# Editing a nanobody against Helicobacter acylphosphatase

The target is acylphosphatase from Helicobacter: MIKTLKIKVTGKVQGVGYRKFSKAKADALKITGWSKNLSDGSVEIYAQGDGVHLENFLSLLKTGPIKAQVEDVKFETIADQNFSHFEILE

The starting nanobody, numbered sequentially along its chain: QVQLQESGGGLVQAGGSLRLSCTTSGFTRNIGYMSWFRQAPGEEREFVGRIGIFLGTTRYADSVKGRFTISRDNAKNTFYLQMNSLKTEDTAVYYCAAYDIISRRYYWGQGTQVTVSS

Backbone model:
């Protein structure tokens, strides 16, 4: 079943390769959407994909890349959106 | 430290129902699924079903689909296996197991015996 999640990742998650990590994992899991650094130091992610793949994606996001220190991953289900691929937004 | 403890096993008549519990603690951030497995004497350990930690997505082995249901309490520390319409073939030691999606390994409970009599 396809779902769309709005995700906020907090901690030491900017400047550590987090968005590149999220794109690599999203692509491998056939997840579309985007990731973006926010001014408050967090990373915002919109992720659309199959529910099972999103379960895996959330687990990977809680780990993050080696240099990250992930404190929390909050998410909510939102209305489906029109994404063709997963991209890093500036 | 990941710890799991099963309870609720016992002797039940064929056609009956039984509810197993798995109390958990110490789940790391890499734990993505809680799974139920079973093992009958002389057999390999067999997947029964799983539930995702974040979204609650479930998957079941064909042999139990429609008869067994996995759920989680609101406190998120206890998982259940509701077993209905039990058959003698369901006789086994039942294990709960936490799956680490990064290391791809399971952390196992000690198991609880379920015996289904005819």
């Amino acid at each position: 079943m396809i779902k769309t999640l709005k995700i906020k990742v907090t901690g030491k998650v900017q400047g550590v390769g987090y968005r590149k990590f999220s794109k690599a994992k999203a692509d491998a899991l056939k997840i579309t959407g985007w990731s973006k650094n926010l001014s408050d130091g967090s990373v915002e992610i919109y992720a659309q994909g199959d529910g099972v793949h999103l379960e895996n994606f959330l687990s990977l996001l809680k780990t993050g890349p080696i240099k990250a220190q992930v404190e929390d991953v909050k998410f909510e289900t939102i209305a489906d959106q029109n994404f063709s691929h997963f991209e890093i937004l500036e | 430290q990941v710890q799991l403890q099963e309870s609720g096993g016992g002797l039940v008549q064929a056609g009956g129902s039984l509810r197993l519990s798995c109390t958990t603690s110490g789940f790391t951030r890499n734990i993505g699924y809680m799974s139920w497995f079973r093992q009958a004497p002389g057999e390999e350990r067999e997947f029964v079903g799983r539930i995702g930690i974040f979204l609650g997505t479930t998957r079941y082995a064909d042999s139990v689909k429609g008869r067994f249901t996995i759920s989680r309490d609101n406190a998120k520390n206890t998982f259940y296996l509701q077993m209905n319409s039990l058959k003698t073939e369901d006789t086994a030691v039942y294990y709960c197991a936490a799956y680490d999606i990064i290391s791809r390994r399971y952390y196992w409970g000690q198991g609880t015996q379920v015996t289904v009599s005819s």

All structures and binding effects here are computed predictions, and experiments might show something different.

## Variant 1: R29H/L55N

With R29H in CDR1 and L55N in CDR2, predicted binding is weaker than for the starting design, which remains the incumbent. Binder R29 normally hydrogen-bonds to the backbone of target K62, while binder L55 nestles among target L54, E55, L58 and F75. The variant cannot be placed reliably. Asparagine probably suits that largely hydrophobic patch poorly, but either edit could be responsible.

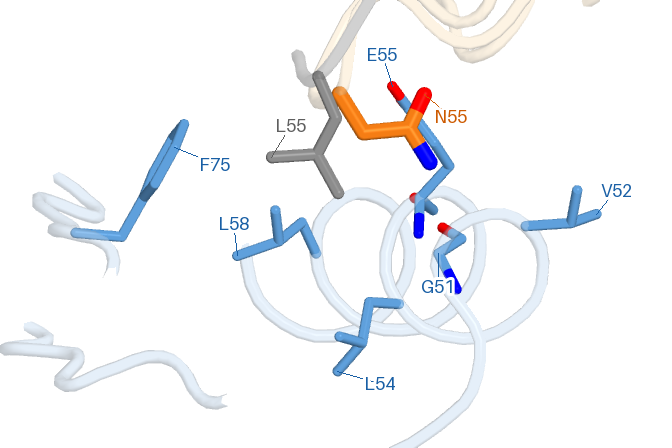
L55N overlaid on the incumbent's pose, with the old side chain gray, the new one orange and target residues, including L54, L58 and F75, blue. Throughout, dashed lines are the polar contacts of just the one model drawn; the text counts only contacts that most of the models share.

## Variant 2: G32Y

G32Y in CDR1 leaves predicted affinity about the same and is not kept. The glycine only grazes target E55 and S59, whereas tyrosine lies against L58, S59 and K62. Binder T57 and I101 also gain contacts, but binder N30 loses its hydrogen bond to target T63, and binder F54 comes away from target L58 and S59. The gains and losses appear to cancel.

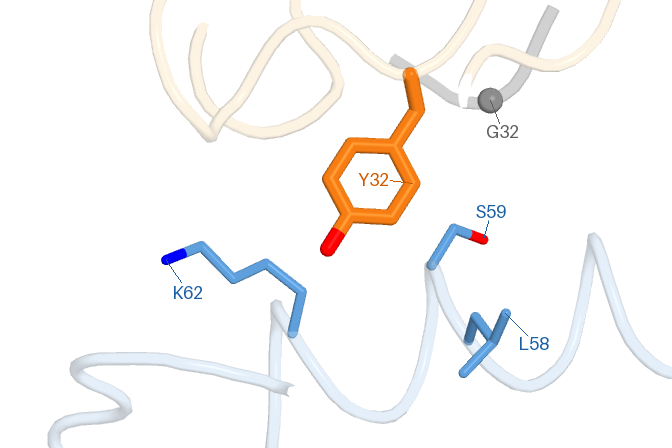
G32Y beside target L58, S59 and K62.

## Variant 3: I102V

Predicted binding is essentially unchanged by I102V in CDR3, so the incumbent stays. Isoleucine skims target L60 and T63, and valine skims only T63. The deleted methylene presumably contributes little in this pose.

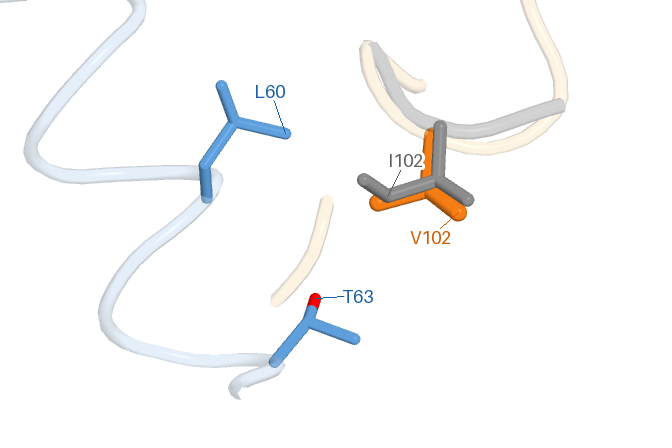
I102V with target L60 and T63.

## Variant 4: L55V

The L55V variant is predicted to bind more weakly and is set aside. Leucine reaches from CDR2 to target L54, L58 and F75, but with valine no dependable pose emerges. Since valine is also hydrophobic, the likely problem is its shorter reach or its branching next to the backbone.

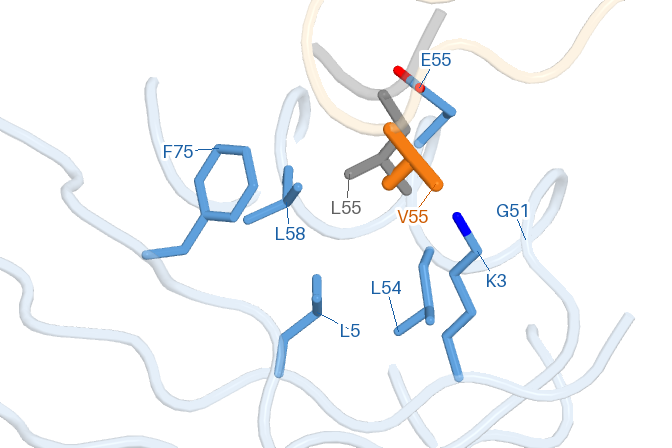
L55V amid target residues including L54, E55, L58 and F75.

## Variant 5: Y33Q/G52H

Combining Y33Q in CDR1 with G52H in CDR2 lowers predicted affinity, and neither is retained. In the incumbent, binder Y33 hydrogen-bonds to target N56, and binder G52 lightly touches target E55. The variant's placement is uncertain. Losing the aromatic ring and crowding the glycine site are both plausible causes, which this pair cannot separate.

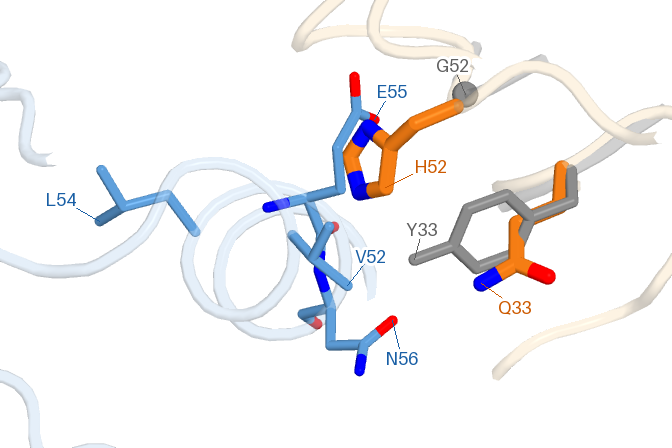
Y33Q/G52H superposed on the incumbent's pose, near target V52, L54, E55 and N56.

## Variant 6: G52A

G52A alone gives weaker predicted binding, so glycine stays. Its contact with target E55 is marginal, and the alanine variant has no trustworthy pose to compare. That even a methyl group is costly suggests that CDR2 has little room here, or needs a backbone conformation that favors glycine.

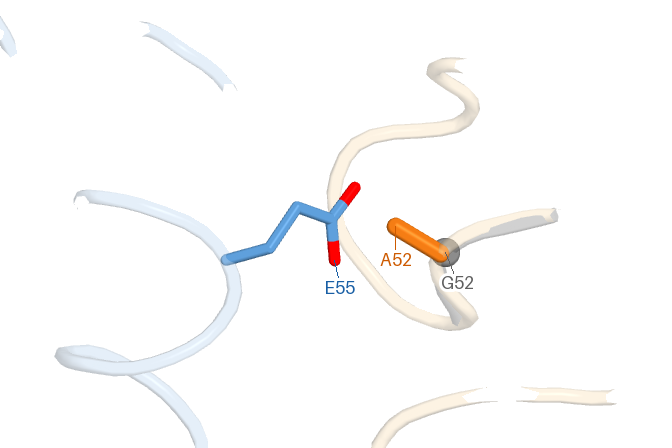
G52A laid onto the incumbent's pose beside target E55.

## Variant 7: Y33F

The modelled interface deteriorates with Y33F, leaving the starting design as the incumbent. Phenylalanine keeps the ring but lacks the hydroxyl with which tyrosine can bond to target N56, and the complex is no longer predicted with confidence. In this background, CDR1 may depend on that polar link.

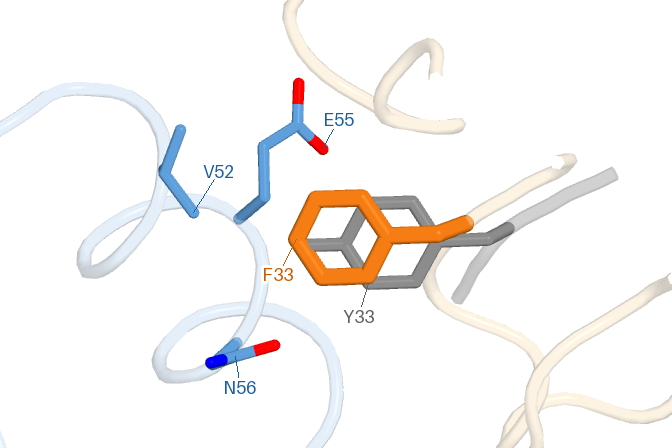
Y33F with target V52, E55 and N56.

## Variant 8: G32S

Predicted affinity is higher with G32S, and this variant becomes the incumbent. Where glycine merely brushes target E55 and S59, serine sits against target N56 and hydrogen-bonds to it. The backbones of binder R29 and N30 also gain bonds to target S59, and binder F54 settles against target E55. A small hydroxyl-bearing side chain seems to help seat CDR1 along the target helix.

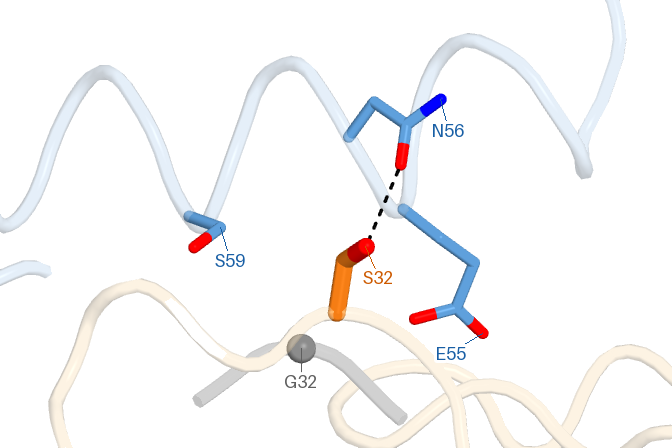
G32S beside target E55, N56 and S59.

## Variant 9: S32R/L55F

S32R/L55F is predicted to bind far more weakly and is dropped. The edits replace both the serine bonded to target N56 and the leucine lodged among target L5, L54, L58 and F75. No reliable pose remains. Both replacements are larger and may overfill their sites, though their separate costs are unknown.

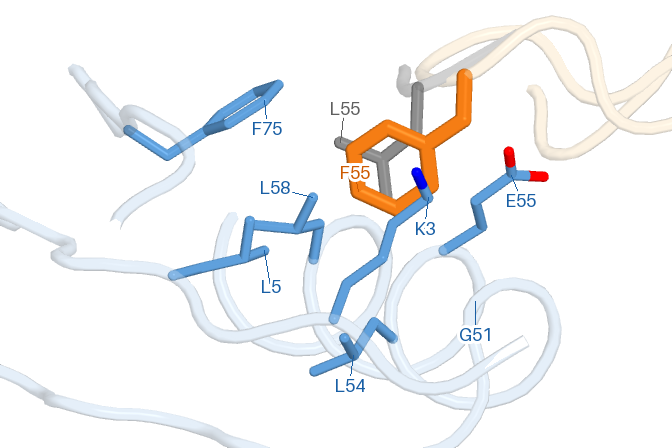
L55F among target residues including L5, L54, L58 and F75.

## Variant 10: N30G

N30G in CDR1 strengthens predicted binding and joins G32S in the incumbent. Asparagine hydrogen-bonds to target T63 and, through its backbone, to target S59, while glycine hardly meets either. In exchange, the backbone of binder I31 takes up bonding to S59, and binder I102 closes onto T63. Glycine's flexibility may let the loop settle in a way that outweighs the lost bonds.

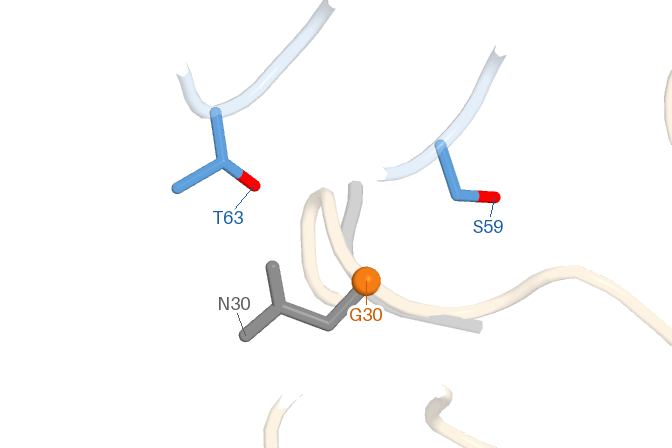
N30G with target S59 and T63.

## Variant 11: F54I

With F54I in CDR2, predicted affinity is lower and the incumbent holds. Isoleucine touches the same target residues as phenylalanine, namely L58, S59, K62 and F75, and keeps the backbone bond to E55. Elsewhere, binder I31 loses its bond to target S59 and binder T57 its packing against target E55. The branched side chain may shift the loops enough to loosen those contacts.

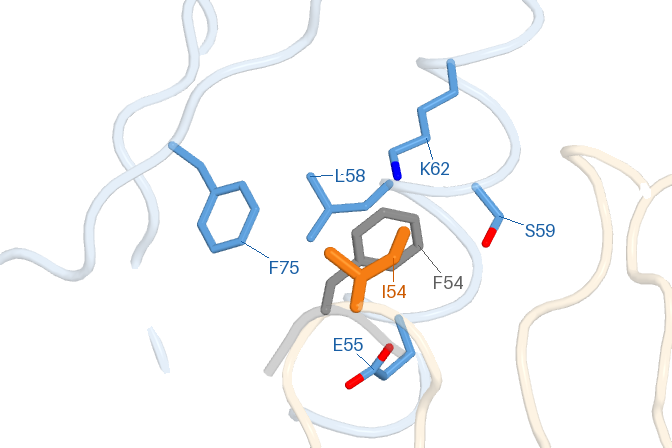
F54I surrounded by target E55, L58, S59, K62 and F75.

## Variant 12: Y99F

Y99F in CDR3 makes no appreciable difference to predicted binding and is not adopted. Either ring makes only glancing contact with target N56, so the hydroxyl appears to do little at the interface.

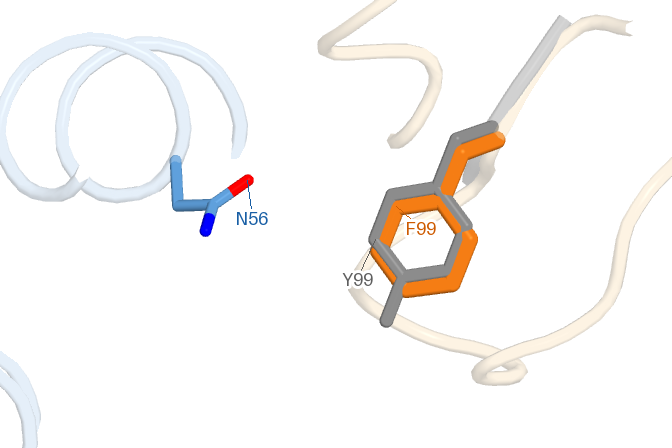
Y99F near target N56.

## Variant 13: S32Y

The modelled interface deteriorates sharply with S32Y, so serine stays. The edit removes the small side chain bonded to target N56 and leaves the pose in doubt. Tyrosine is tolerated here in variant 2, but the comparison there is with glycine in the starting design. Now it displaces a useful hydrogen bond, in a loop that may also have less room.

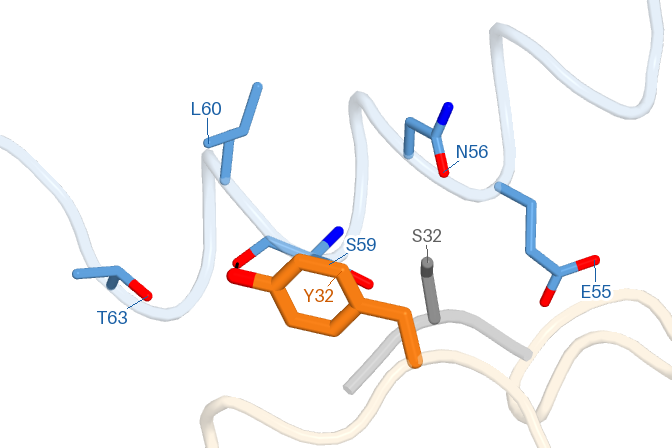
S32Y alongside target E55, N56, S59, L60 and T63.

## Variant 14: L55R

Predicted binding is much weaker with L55R, which is discarded. Leucine contacts target L5, E55, L58 and F75, whereas the arginine variant finds no convincing placement. Although target E55 offers an opposite charge, the site is mostly hydrophobic, and burying a long, charged side chain there is probably expensive.

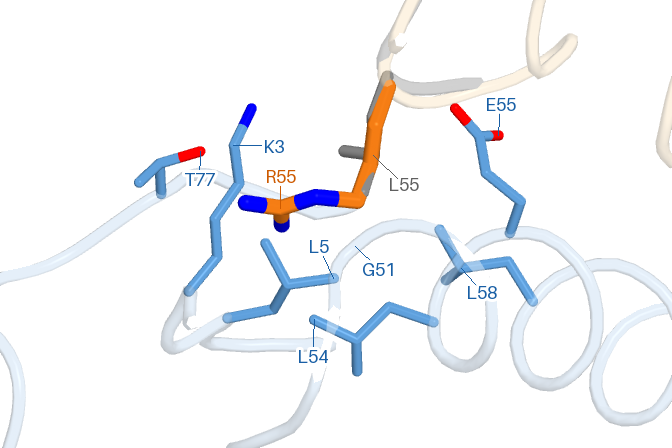
L55R overlaid on the incumbent's pose, with target residues including L5, L54, E55 and L58.

## Variant 15: Y33F

Made on the N30G/G32S incumbent, Y33F is predicted to bind more tightly and is carried forward. In this background, tyrosine bonds to the backbone of target V52 and rests against V52 and E55. Phenylalanine gives up the bond and keeps the packing.

The same edit lowers predicted affinity in variant 7, where the tyrosine's partner is target N56. A reasonable reading is that binder S32 now engages N56, leaving a hydroxyl whose new bond does not repay the cost of stripping away its water.

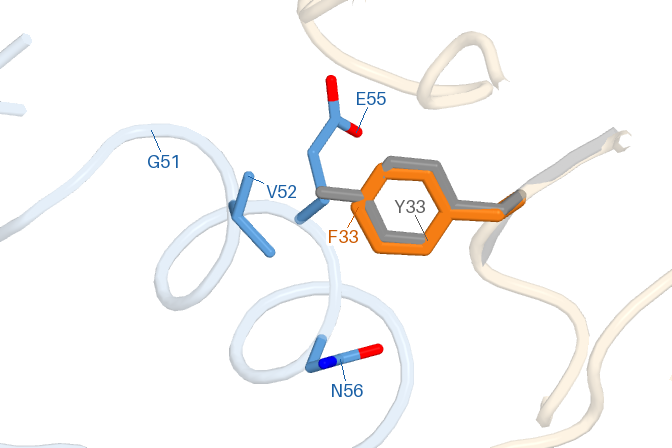
Y33F with target G51, V52, E55 and N56.

## Variant 16: F54R

F54R makes predicted affinity far lower, and the incumbent is unchanged. Phenylalanine spreads across target E55, L58, S59, K62 and F75, while the arginine complex is too uncertain to interpret. The edit probably sacrifices hydrophobic packing while bringing a positive charge close to target K62.

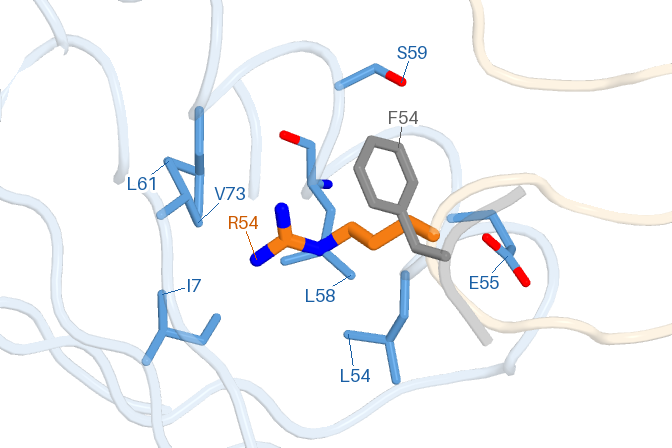
F54R superposed on the incumbent's pose, near target residues including E55, L58 and S59.

## Variant 17: I31T

Predicted affinity holds roughly level with I31T in CDR1, and isoleucine is retained. Both residues bond to target S59 through the backbone, which may be why the side chain matters little. Binder R29 and G30 gain backbone bonds to S59, apparently offset by R29 losing its packing against target K62 and its bond to target V70.

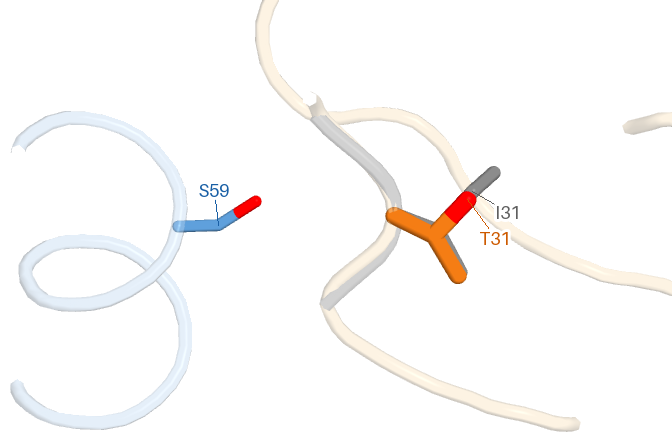
I31T beside target S59.

## Variant 18: G30L

The G30L variant is predicted to bind much more weakly and is not kept. Leucine makes more direct contact than glycine, leaning on target T63 and bonding through its backbone to target S59. Binder R29 also gains a bond to S59, but loses those to the backbones of target K62 and V70, and binder I31 lets go of S59. As in variant 10, glycine's value seems to lie in how it lets its neighbors sit.

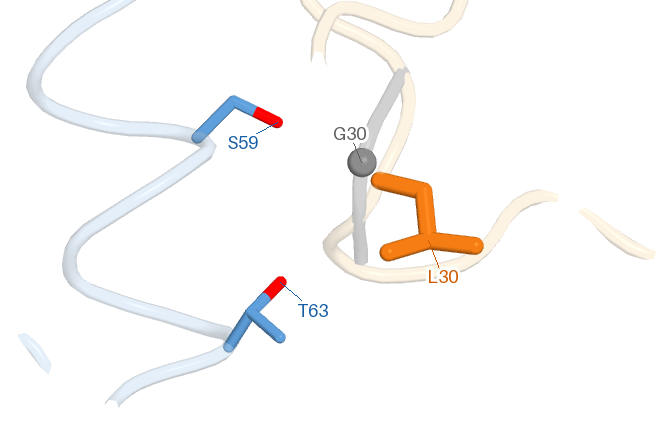
G30L with target S59 and T63.

## Variant 19: R50P/F54D

With R50P/F54D, both in CDR2, the modelled interface improves and the variant becomes the incumbent. Like phenylalanine, binder D54 contacts target L58 and F75 and bonds through its backbone to E55. It no longer packs against target S59, but forms a salt bridge with target K62, which may outweigh the nearby like charge of E55.

Binder R50 only grazes target V52, and proline makes no lasting target contact. Meanwhile, binder R59 gains a salt bridge to target D50 and rests against V52. Proline could be acting indirectly through the shape of CDR2, but neither edit is tested alone, so the gain belongs to the pair.

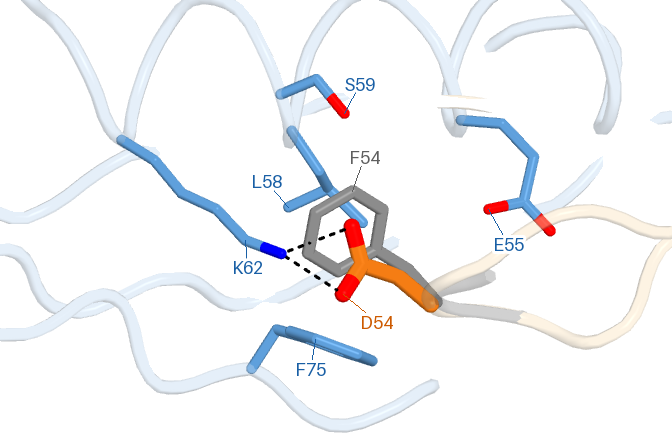
F54D among target E55, L58, S59, K62 and F75.

## The final design: N30G/G32S/Y33F/R50P/F54D

Variant 19 is the best design overall, with a confidently modelled interface and far stronger predicted binding than the start.

Its sequence is: QVQLQESGGGLVQAGGSLRLSCTTSGFTRGISFMSWFRQAPGEEREFVGPIGIDLGTTRYADSVKGRFTISRDNAKNTFYLQMNSLKTEDTAVYYCAAYDIISRRYYWGQGTQVTVSS

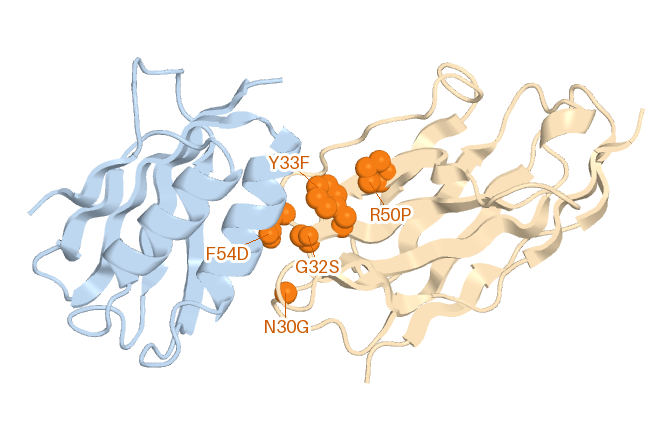
The final complex, with the target pale blue, the binder pale orange and the side chains that differ from the start as orange spheres.

## What the predictions favor for this target

The predictions favor a binder that follows the helical face from target G51 to T63, making extensive use of its own backbone. Binder residues 53 to 57 hydrogen-bond to target E55, binder I31 to target S59, and the side chain of binder R29 to the backbones of target K62 and V70. In CDR3, I101 and I102 add packing, and the conservative edits at 99 and 102 make little difference.

In CDR1, the preferred residues are glycine at 30, serine at 32 to engage target N56, and an aromatic ring at 33 against target V52. Phenylalanine is favored over tyrosine there with N30G/G32S in place, but not in the starting design.

In CDR2, the predictions favor glycine at 52 and leucine at 55, which fits the patch formed by target L5, L54, L58 and F75. At binder position 54, phenylalanine fares better than isoleucine, and aspartate facing target K62 fares better still when accompanied by P50, a combination in which binder R59 also pairs with target D50.

The changes to avoid in the binder are added bulk at 30 or 52, a large residue in place of S32, arginine at 54, and a shorter or charged side chain at 55.